Mutations in a minibinder against an alphaproteobacterial SH3 domain-containing protein

A loop phenylalanine, with an arginine and a lysine close by, was the most distinctive residue of the site on the target, an SH3 domain-containing protein from Alphaproteobacteria. The site consisted mostly of loops, and the binder was a helical protein of 84 residues. All structures and effects described here were computed by a predictive model, and none was confirmed by experiment.

Target sequence: MPGRLIVLTALAVGLATAATPASATSGPGCLRVVNVADDDVLNVRQAPSASSTIVDRLHPTRHGIIRLTSPCVPQTRPWAQRWCPITHYSGNYIASGYVKARFVRDQDCP

Starting binder sequence: QQGRALTLEEMREFLKQASPTERRDDKEFAKEFLAMSPEEQRRLSEEYAALDREALRRAGIDASGYTYEDYEQNVMNMAYILLA

A model of the two together, with the target as the first chain:
Amino acid sequence: MPGRLIVLTALAVGLATAATPASATSGPGCLRVVNVADDDVLNVRQAPSASSTIVDRLHPTRHGIIRLTSPCVPQTRPWAQRWCPITHYSGNYIASGYVKARFVRDQDCP
Amino acid sequence: QQGRALTLEEMREFLKQASPTERRDDKEFAKEFLAMSPEEQRRLSEEYAALDREALRRAGIDASGYTYEDYEQNVMNMAYILLA
């Protein structure tokens, strides 16, 4: 099995895949903004594309809680090209959408 | 939030709304896309168009007519604006 498909053993607990739970934002958890300048923001998009409507804006150090709601997609592309579905909570404010995976990293939820 | 390709002018407006960090990332993506073979471009566009359709559907927006060609047109217009 070349590097195109996930381990042939599929759901097998065997080898073949690096442990992704900690580094891949693959499960429930929270995120923090990275790689965005302090005087800039990370836009949250309605769909996983730059041509979709902005539904929220995340300040890199003053954002609320960002929860990952499902794995970042598409899994066939390099991490830097994926989009992560998120929900952002700040007080009573809630917004959901997609952010480019390159600009977020896992963190513990409060 | 439309189930269609944006016109060039609509794309310009969307790109003005992108943050500086996003515009730099969009520029890099556009370069990578243009370097792909037509078949790779099509496969990527089919995958991302499907993701866009599903996301818009969940948001209550009818995008059932959004095709890989619409996605490609959006990326090509973005590339034209950002890489010109």
């Amino acid at each position: 099995m070349p590097g195109r498909l996930i381990v042939l053993t599929a759901l097998a607990v065997g080898l073949a895949t690096a442990a992704t739970p900690a580094s891949a934002t693959s499960g429930p958890g929270c995120l923090r903004v990275v790689n965005v300048a302090d005087d800039d923001v990370l836009n949250v998009r309605q769909a996983p594309s730059a041509s979709s409507t902005i539904v929220d804006r995340l300040h890199p150090t003053r954002h609320g809680i960002i929860r990952l709601t499902s794995p970042c997609v598409p899994q066939t592309r390099p991490w830097a090209q994926r989009w992560c579905p998120i929900t952002h909570y700040s007080g009573n404010y809630i917004a959901s959408g997609y952010v480019k995976a390159r600009f977020v990293r896992d963190q513990d939820c409060p | 939030q439309q189930g269609r390709a944006l016109t060039l002018e609509e794309m310009r407006e969307f790109l003005k709304q992108a943050s500086p960090t996003e515009r730099r990332d969009d520029k890099e993506f556009a370069k990578e896309f243009l370097a792909m073979s037509p078949e790779e471009q099509r496969r990527l566009s089919e995958e991302y168009a499907a993701l866009d359709r599903e996301a818009l559907r969940r948001a209550g927006i009818d995008a059932s007519g959004y095709t890989y060609e619409d996605y490609e047109q959006n990326v090509m217009n973005m590339a034209y604006i950002l890489l010109a």

In the starting model, the binder's first helix lay against target Asn43, Ser51 and Ser52. The second helix faced target Asp40, Lys100, Arg102 and Phe103, and the third ran from target Arg77 and Pro74 to Ala47 and Gln46. Each mutant was made from the best design so far and compared with it.

The first mutation, A55V, enlarged an alanine of the binder's third helix that rested against target Ala47 and Tyr98. The mutant's predicted affinity appeared far lower than that of the starting design. The model could not place it on the target with confidence. The space between these residues probably suited a methyl group but not the branched side chain of valine, which is also less favorable in a helix.

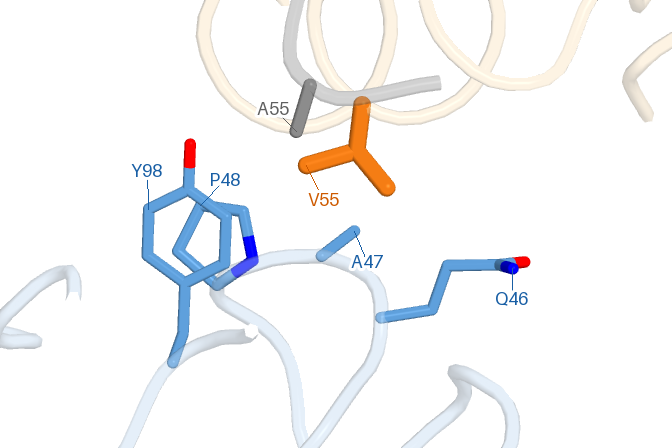
A55V laid onto the earlier pose near target Ala47 and Tyr98, with the old side chain in gray, the new one in orange and target residues in blue. Dashes in these pictures mark polar contacts in a single prediction; the discussion ignores those that don't recur across predictions.

Y71L replaced a tyrosine of the binder's fourth helix that only grazed target Ser49. The mutation severely compromised predicted affinity, and no reliable arrangement of the complex emerged. So slight a contact did not explain the loss, although the ring may have supported the binder's own fold.

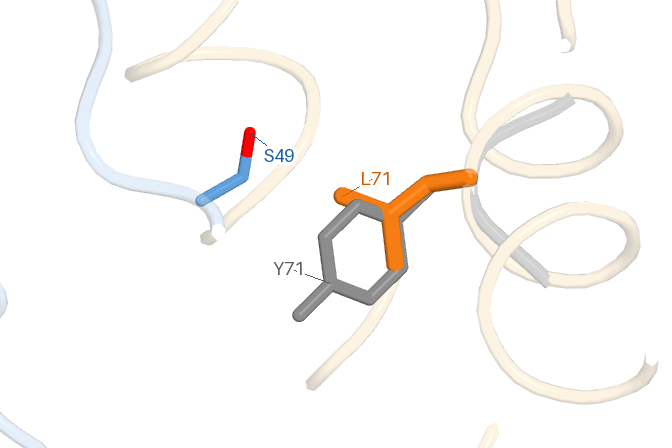
Y71L laid onto the earlier pose, beside target Ser49.

S19D altered the loop before the binder's second helix, where Ser19 lay against target Val41 and hydrogen-bonded to its backbone. According to the model, S19D likely diminished binding greatly. The mutant had no dependable position on the target. Aspartate is larger than serine and lacks its hydroxyl, so it may have fitted poorly so close to the backbone, and its charge may have been unwelcome near target Asp40.

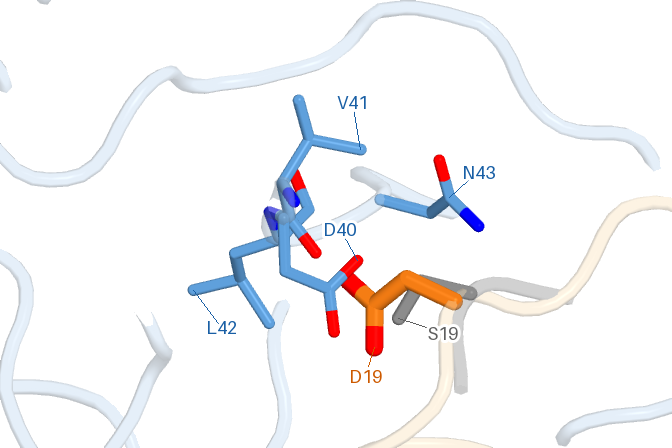
S19D laid onto the earlier pose, with target Asp40, Val41, Leu42 and Asn43.

D25W changed an aspartate of the binder's second helix that formed salt bridges with target Lys100 and Arg102 and touched Phe103. The prediction: a worse binder. The tryptophan lay against the same residues and hydrogen-bonded to the backbone of target Ala80, but the salt bridges were gone. A large neutral ring apparently could not make up for a negative charge at this basic patch.

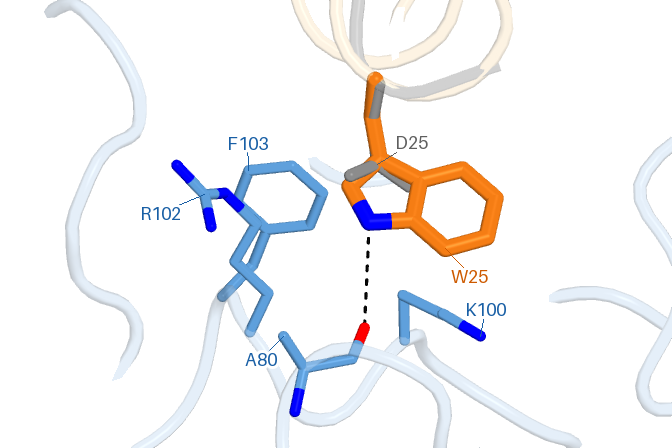
D25W with target Ala80, Lys100, Arg102 and Phe103.

S19Y put an aromatic ring in place of the binder serine that bonded to the backbone of target Val41. If this mutation were made, binding would be expected to suffer badly. The model found no trustworthy placement for the mutant. Tyrosine keeps a hydroxyl but carries it much farther from the main chain, which suggested that the shortness of serine mattered.

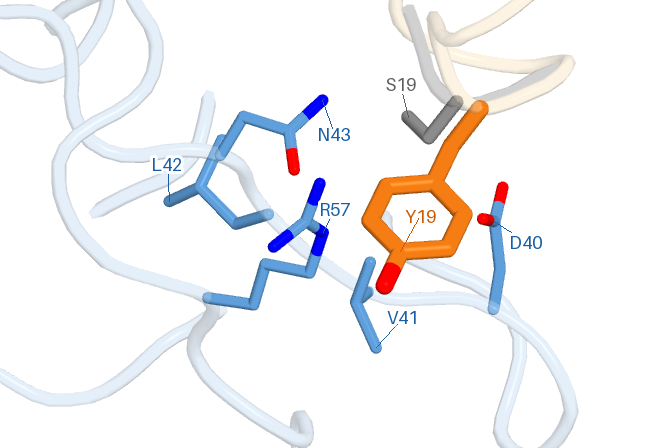
S19Y laid onto the earlier pose, with target Asp40 to Asn43 and Arg57.

N74F replaced an asparagine of the binder's fourth helix that made only glancing contact with target Ser51. The mutant's computed affinity seemed far lower than that of the best design so far. Phe74 did settle against Ser51, but the binder shifted, so that its Glu47 no longer packed against target Thr76 and its Asp52 lost a hydrogen bond to target Ser49. Making room for the ring probably disturbed the fit of the third helix.

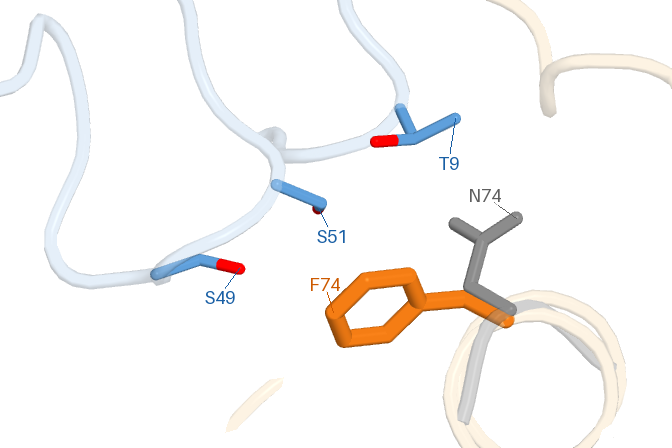
N74F, with the old binder laid onto the new pose, near target Thr9, Ser49 and Ser51.

E47A trimmed a glutamate of the binder's third helix that lay across target Pro74 and Thr76 and hydrogen-bonded to the threonine. The mutation sharply reduced modelled affinity and left the binder's placement uncertain. Alanine suits a helix well, so the likelier cause was the loss of the glutamate's reach and its hydrogen-bonding tip.

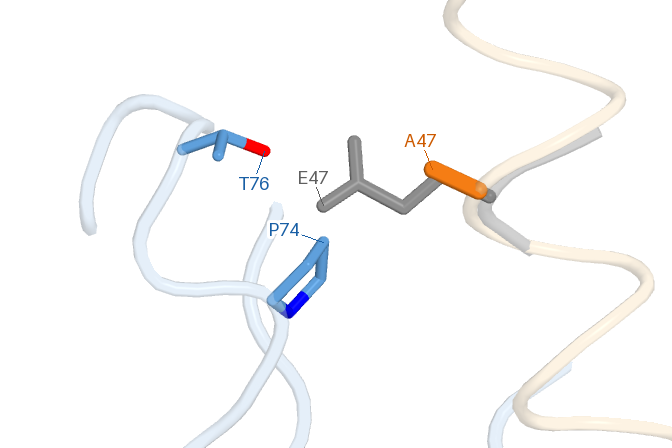
E47A laid onto the earlier pose, with target Pro74 and Thr76.

D52L exchanged an aspartate of the binder's third helix, hydrogen-bonded to target Ser49, for a hydrophobic residue of similar shape. From what the model indicated, it likely had little or no effect on binding. Leu52 gave up the hydrogen bond and leaned on target Ala47 instead, and the two changes may have roughly cancelled. The mutation was not kept.

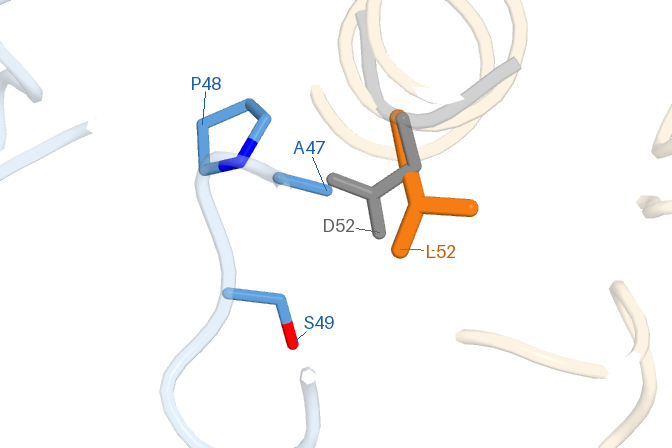
D52L with target Ala47, Pro48 and Ser49.

S19N introduced a neutral amide at the binder serine that met target Val41 and its backbone. The computed result: a much worse binder. Asn19 kept the backbone hydrogen bond and also touched and bonded to target Asp40, yet the binder moved. Its Leu44 and Glu47 lost their packing against target Arg77 and Thr76, respectively, and its Asp52 lost the bond to target Ser49. Together with aspartate and tyrosine, this suggested that a residue larger than serine could not sit here without upsetting the rest of the interface.

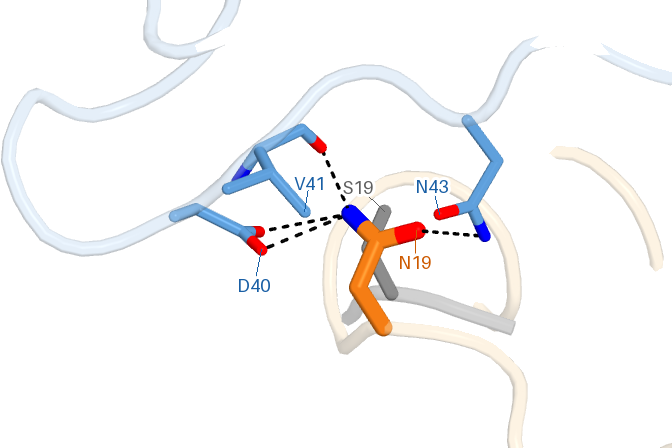
S19N with target Asp40, Val41 and Asn43.

D52I, still made on the starting design, replaced the binder aspartate that bonded to target Ser49 with a beta-branched hydrophobic residue. Were it made, binding would probably be improved, according to the prediction. Ile52 spread over target Ala47, Pro48 and Ser49. Elsewhere, binder Met11 came to rest on target Ser51, while binder Pro20 left target Asp40. Because leucine had reached only Ala47 and brought no gain, the shape of isoleucine seemed to matter more than hydrophobicity alone. The D52I mutant became the best design so far.

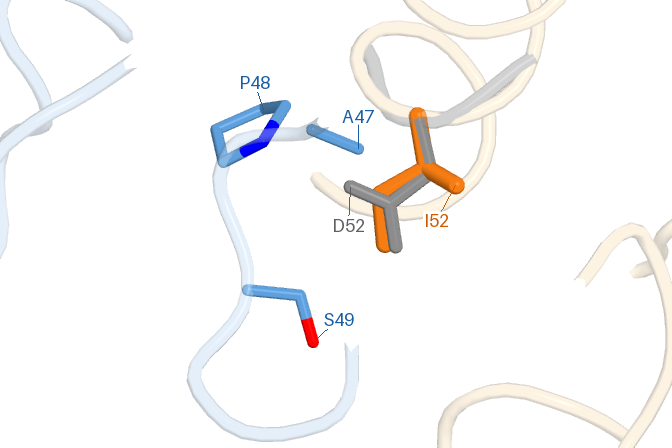
D52I with target Ala47, Pro48 and Ser49.

M11R changed the methionine of the binder's first helix that now rested on target Ser51. Predicted affinity seemed about the same as that of the D52I design. Arg11 also lay against Ser51, and binder Pro20 regained its contact with target Asp40. Either long, flexible side chain could apparently serve here, and methionine was retained.

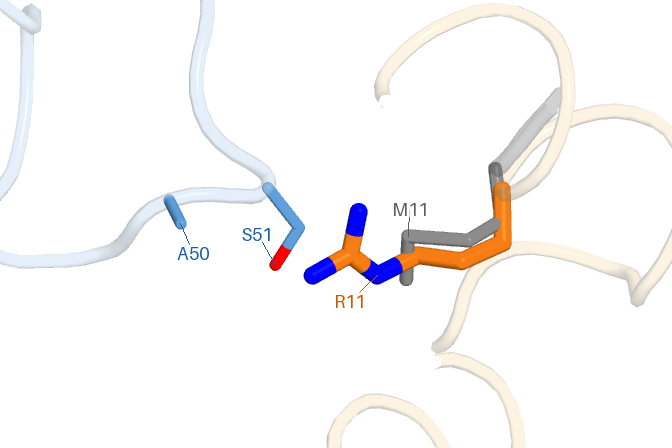
M11R with target Ala50 and Ser51.

I61V shortened an isoleucine that brushed target Gln46 from the loop after the binder's third helix. The mutation largely spared predicted affinity. Valine brushed Gln46 just as lightly, so the missing carbon had probably contributed little. The change was not carried forward.

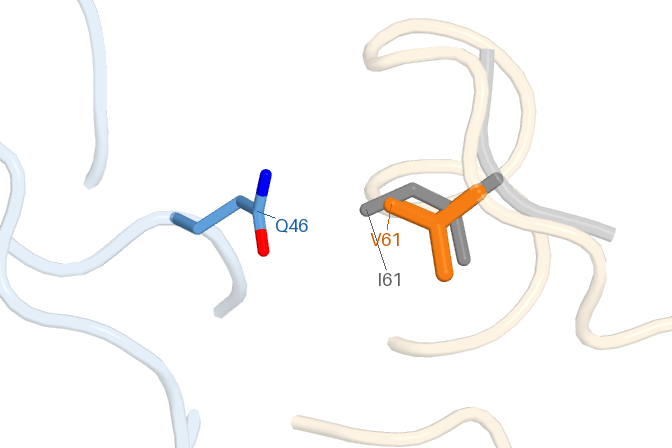
I61V beside target Gln46.

Q1T altered the binder's first residue, whose backbone had bonded to target Thr53 at the start but which had no consistent contact in the D52I design. The model indicated that binding was likely unaffected. Thr1 only skimmed target Ser51, Ser52 and Thr53, as might be expected of a mobile chain end, and was not kept.

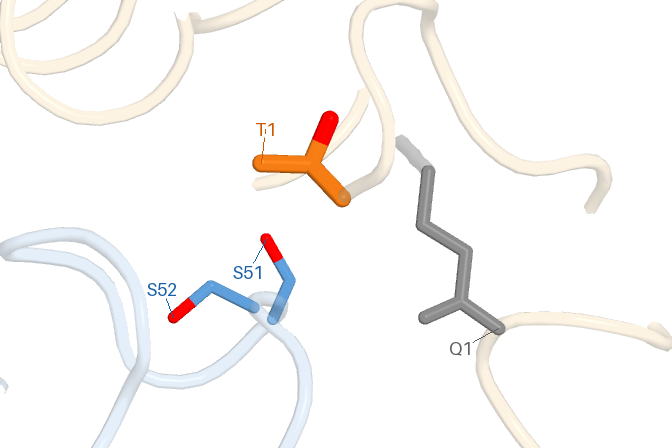
Q1T, with the old binder laid onto the new pose, near target Ser51 and Ser52.

Q1M put a hydrophobic side chain in place of the same unengaged glutamine. The prediction: essentially no change in binding. Met1 scarcely reached target Thr53, and the backbone of binder Gln17 lost its hydrogen bond to target Asn43 without evident cost. The terminus again seemed to add little, and Gln1 stayed.

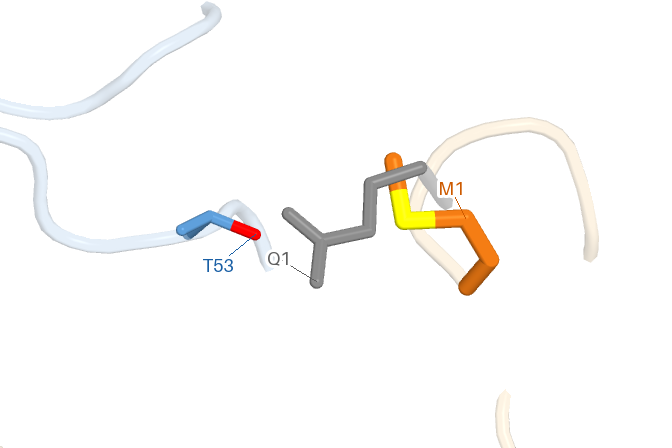
Q1M, with the old binder laid onto the new pose, near target Thr53.

R58K swapped one basic residue for another at a position of the binder's third helix that had no lasting contact with the target. If it were made, binding would be expected to remain much as it was. Lysine likewise stayed out of the interface and preserved the charge, which probably accounted for the result. Arg58 was retained.

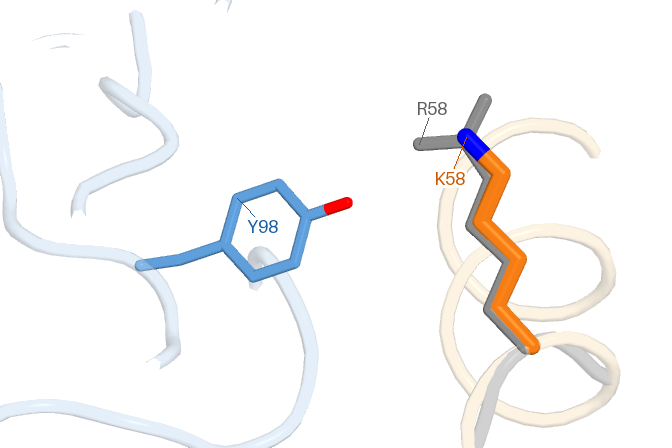
R58K with target Tyr98.

F14R replaced a phenylalanine of the binder's first helix that lay over target Ser51, Ser52 and Thr53. The mutant's predicted affinity appeared higher than that of the D52I design. Arg14 no longer packed against Thr53, but it stayed on both serines and added a hydrogen bond to the backbone of Ser51. This polar loop probably preferred a side chain that could both lie along it and donate to a backbone carbonyl, which a phenyl ring cannot do. D52I+F14R became the best design so far.

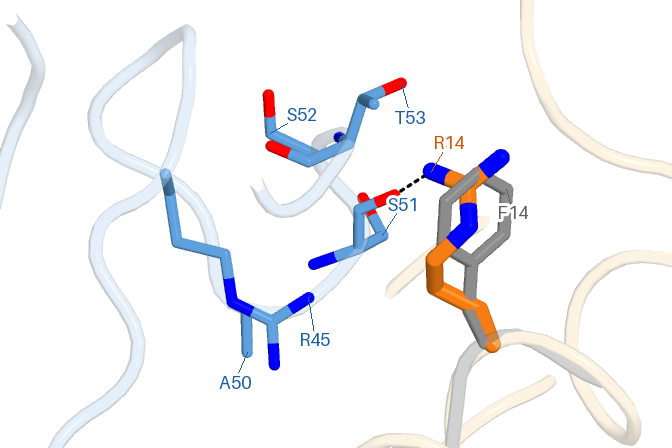
F14R with target Arg45 and Ala50 to Thr53.

L44V shortened a leucine of the binder's third helix that leaned on target Arg77. The mutation left modelled affinity about where it was for D52I+F14R. Valine still reached Arg77, suggesting that a smaller hydrophobic group was enough there. It was not adopted.

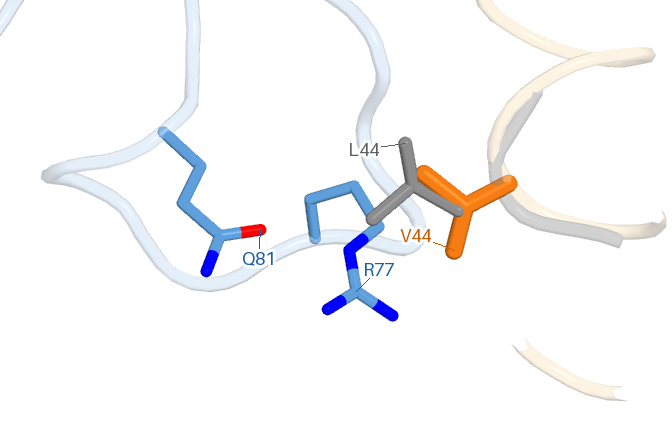
L44V with target Arg77 and Gln81.

L51N placed a polar residue in the binder's third helix where leucine had covered target Val73 and Pro74. By the model's account, it likely made no appreciable difference to binding. Asn51 kept the contact with Val73 but not with Pro74, against which binder Glu47 and Tyr48 had also lain, perhaps making the leucine partly redundant. Leu51 remained in the design.

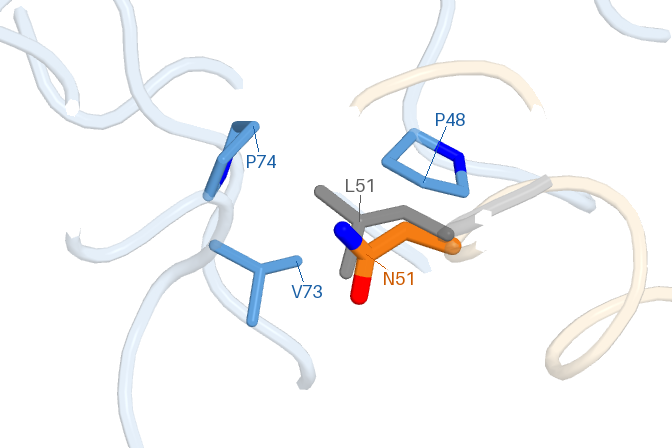
L51N with target Pro48, Val73 and Pro74.

K16R changed a lysine of the binder's first helix that did not regularly meet the target. The computed result: no real change in binding. Arg16 formed no lasting contact either. The hydrogen bond from the backbone of binder Gln17 to target Asn43 disappeared, as it had with Q1M, again suggesting that it mattered little. The mutation was not kept.

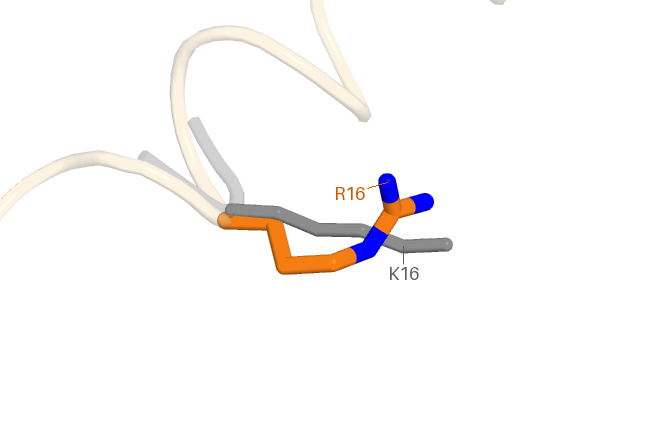
K16R, with no target residue near enough to be drawn.

The best design overall was D52I+F14R. It was predicted to bind far better than the starting design, and its interface was modelled with confidence.

Final binder sequence: QQGRALTLEEMRERLKQASPTERRDDKEFAKEFLAMSPEEQRRLSEEYAALIREALRRAGIDASGYTYEDYEQNVMNMAYILLA

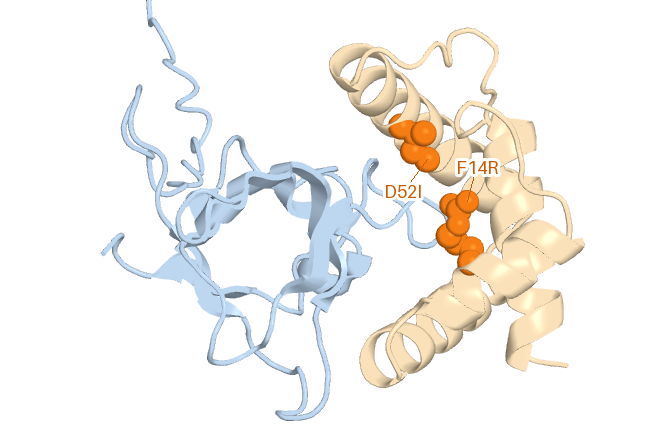
The whole final complex, with the target in pale blue, the binder in pale orange and the side chains changed by D52I+F14R as orange spheres.

Taken together, the predictions favored a binder that matched the target's loops in both shape and polarity. At binder position 52 they favored isoleucine across target Ala47, Pro48 and Ser49, where leucine did no better than aspartate. At position 14 they favored arginine bonded to the backbone of target Ser51. They also favored keeping acidic residues at positions 25 and 47, the first facing target Lys100 and Arg102 and the second bonded to target Thr76. Small residues were preferred at positions 19 and 55, with serine against the backbone of target Val41 and alanine against target Ala47 and Tyr98. Binder Thr21, Glu22, Glu32 and Tyr48 supplied further hydrogen bonds, to target Asp40, Asn43 and Gln81, but were never varied.

The predictions argued against enlarging binder Ser19 or Ala55, giving up the acids at 25 and 47, placing a bulky ring at 74, or replacing Tyr71 with leucine despite its slight contact. The substitutions tried at binder positions 1, 11, 16, 44, 51, 58 and 61 were tolerated but brought no predicted gain.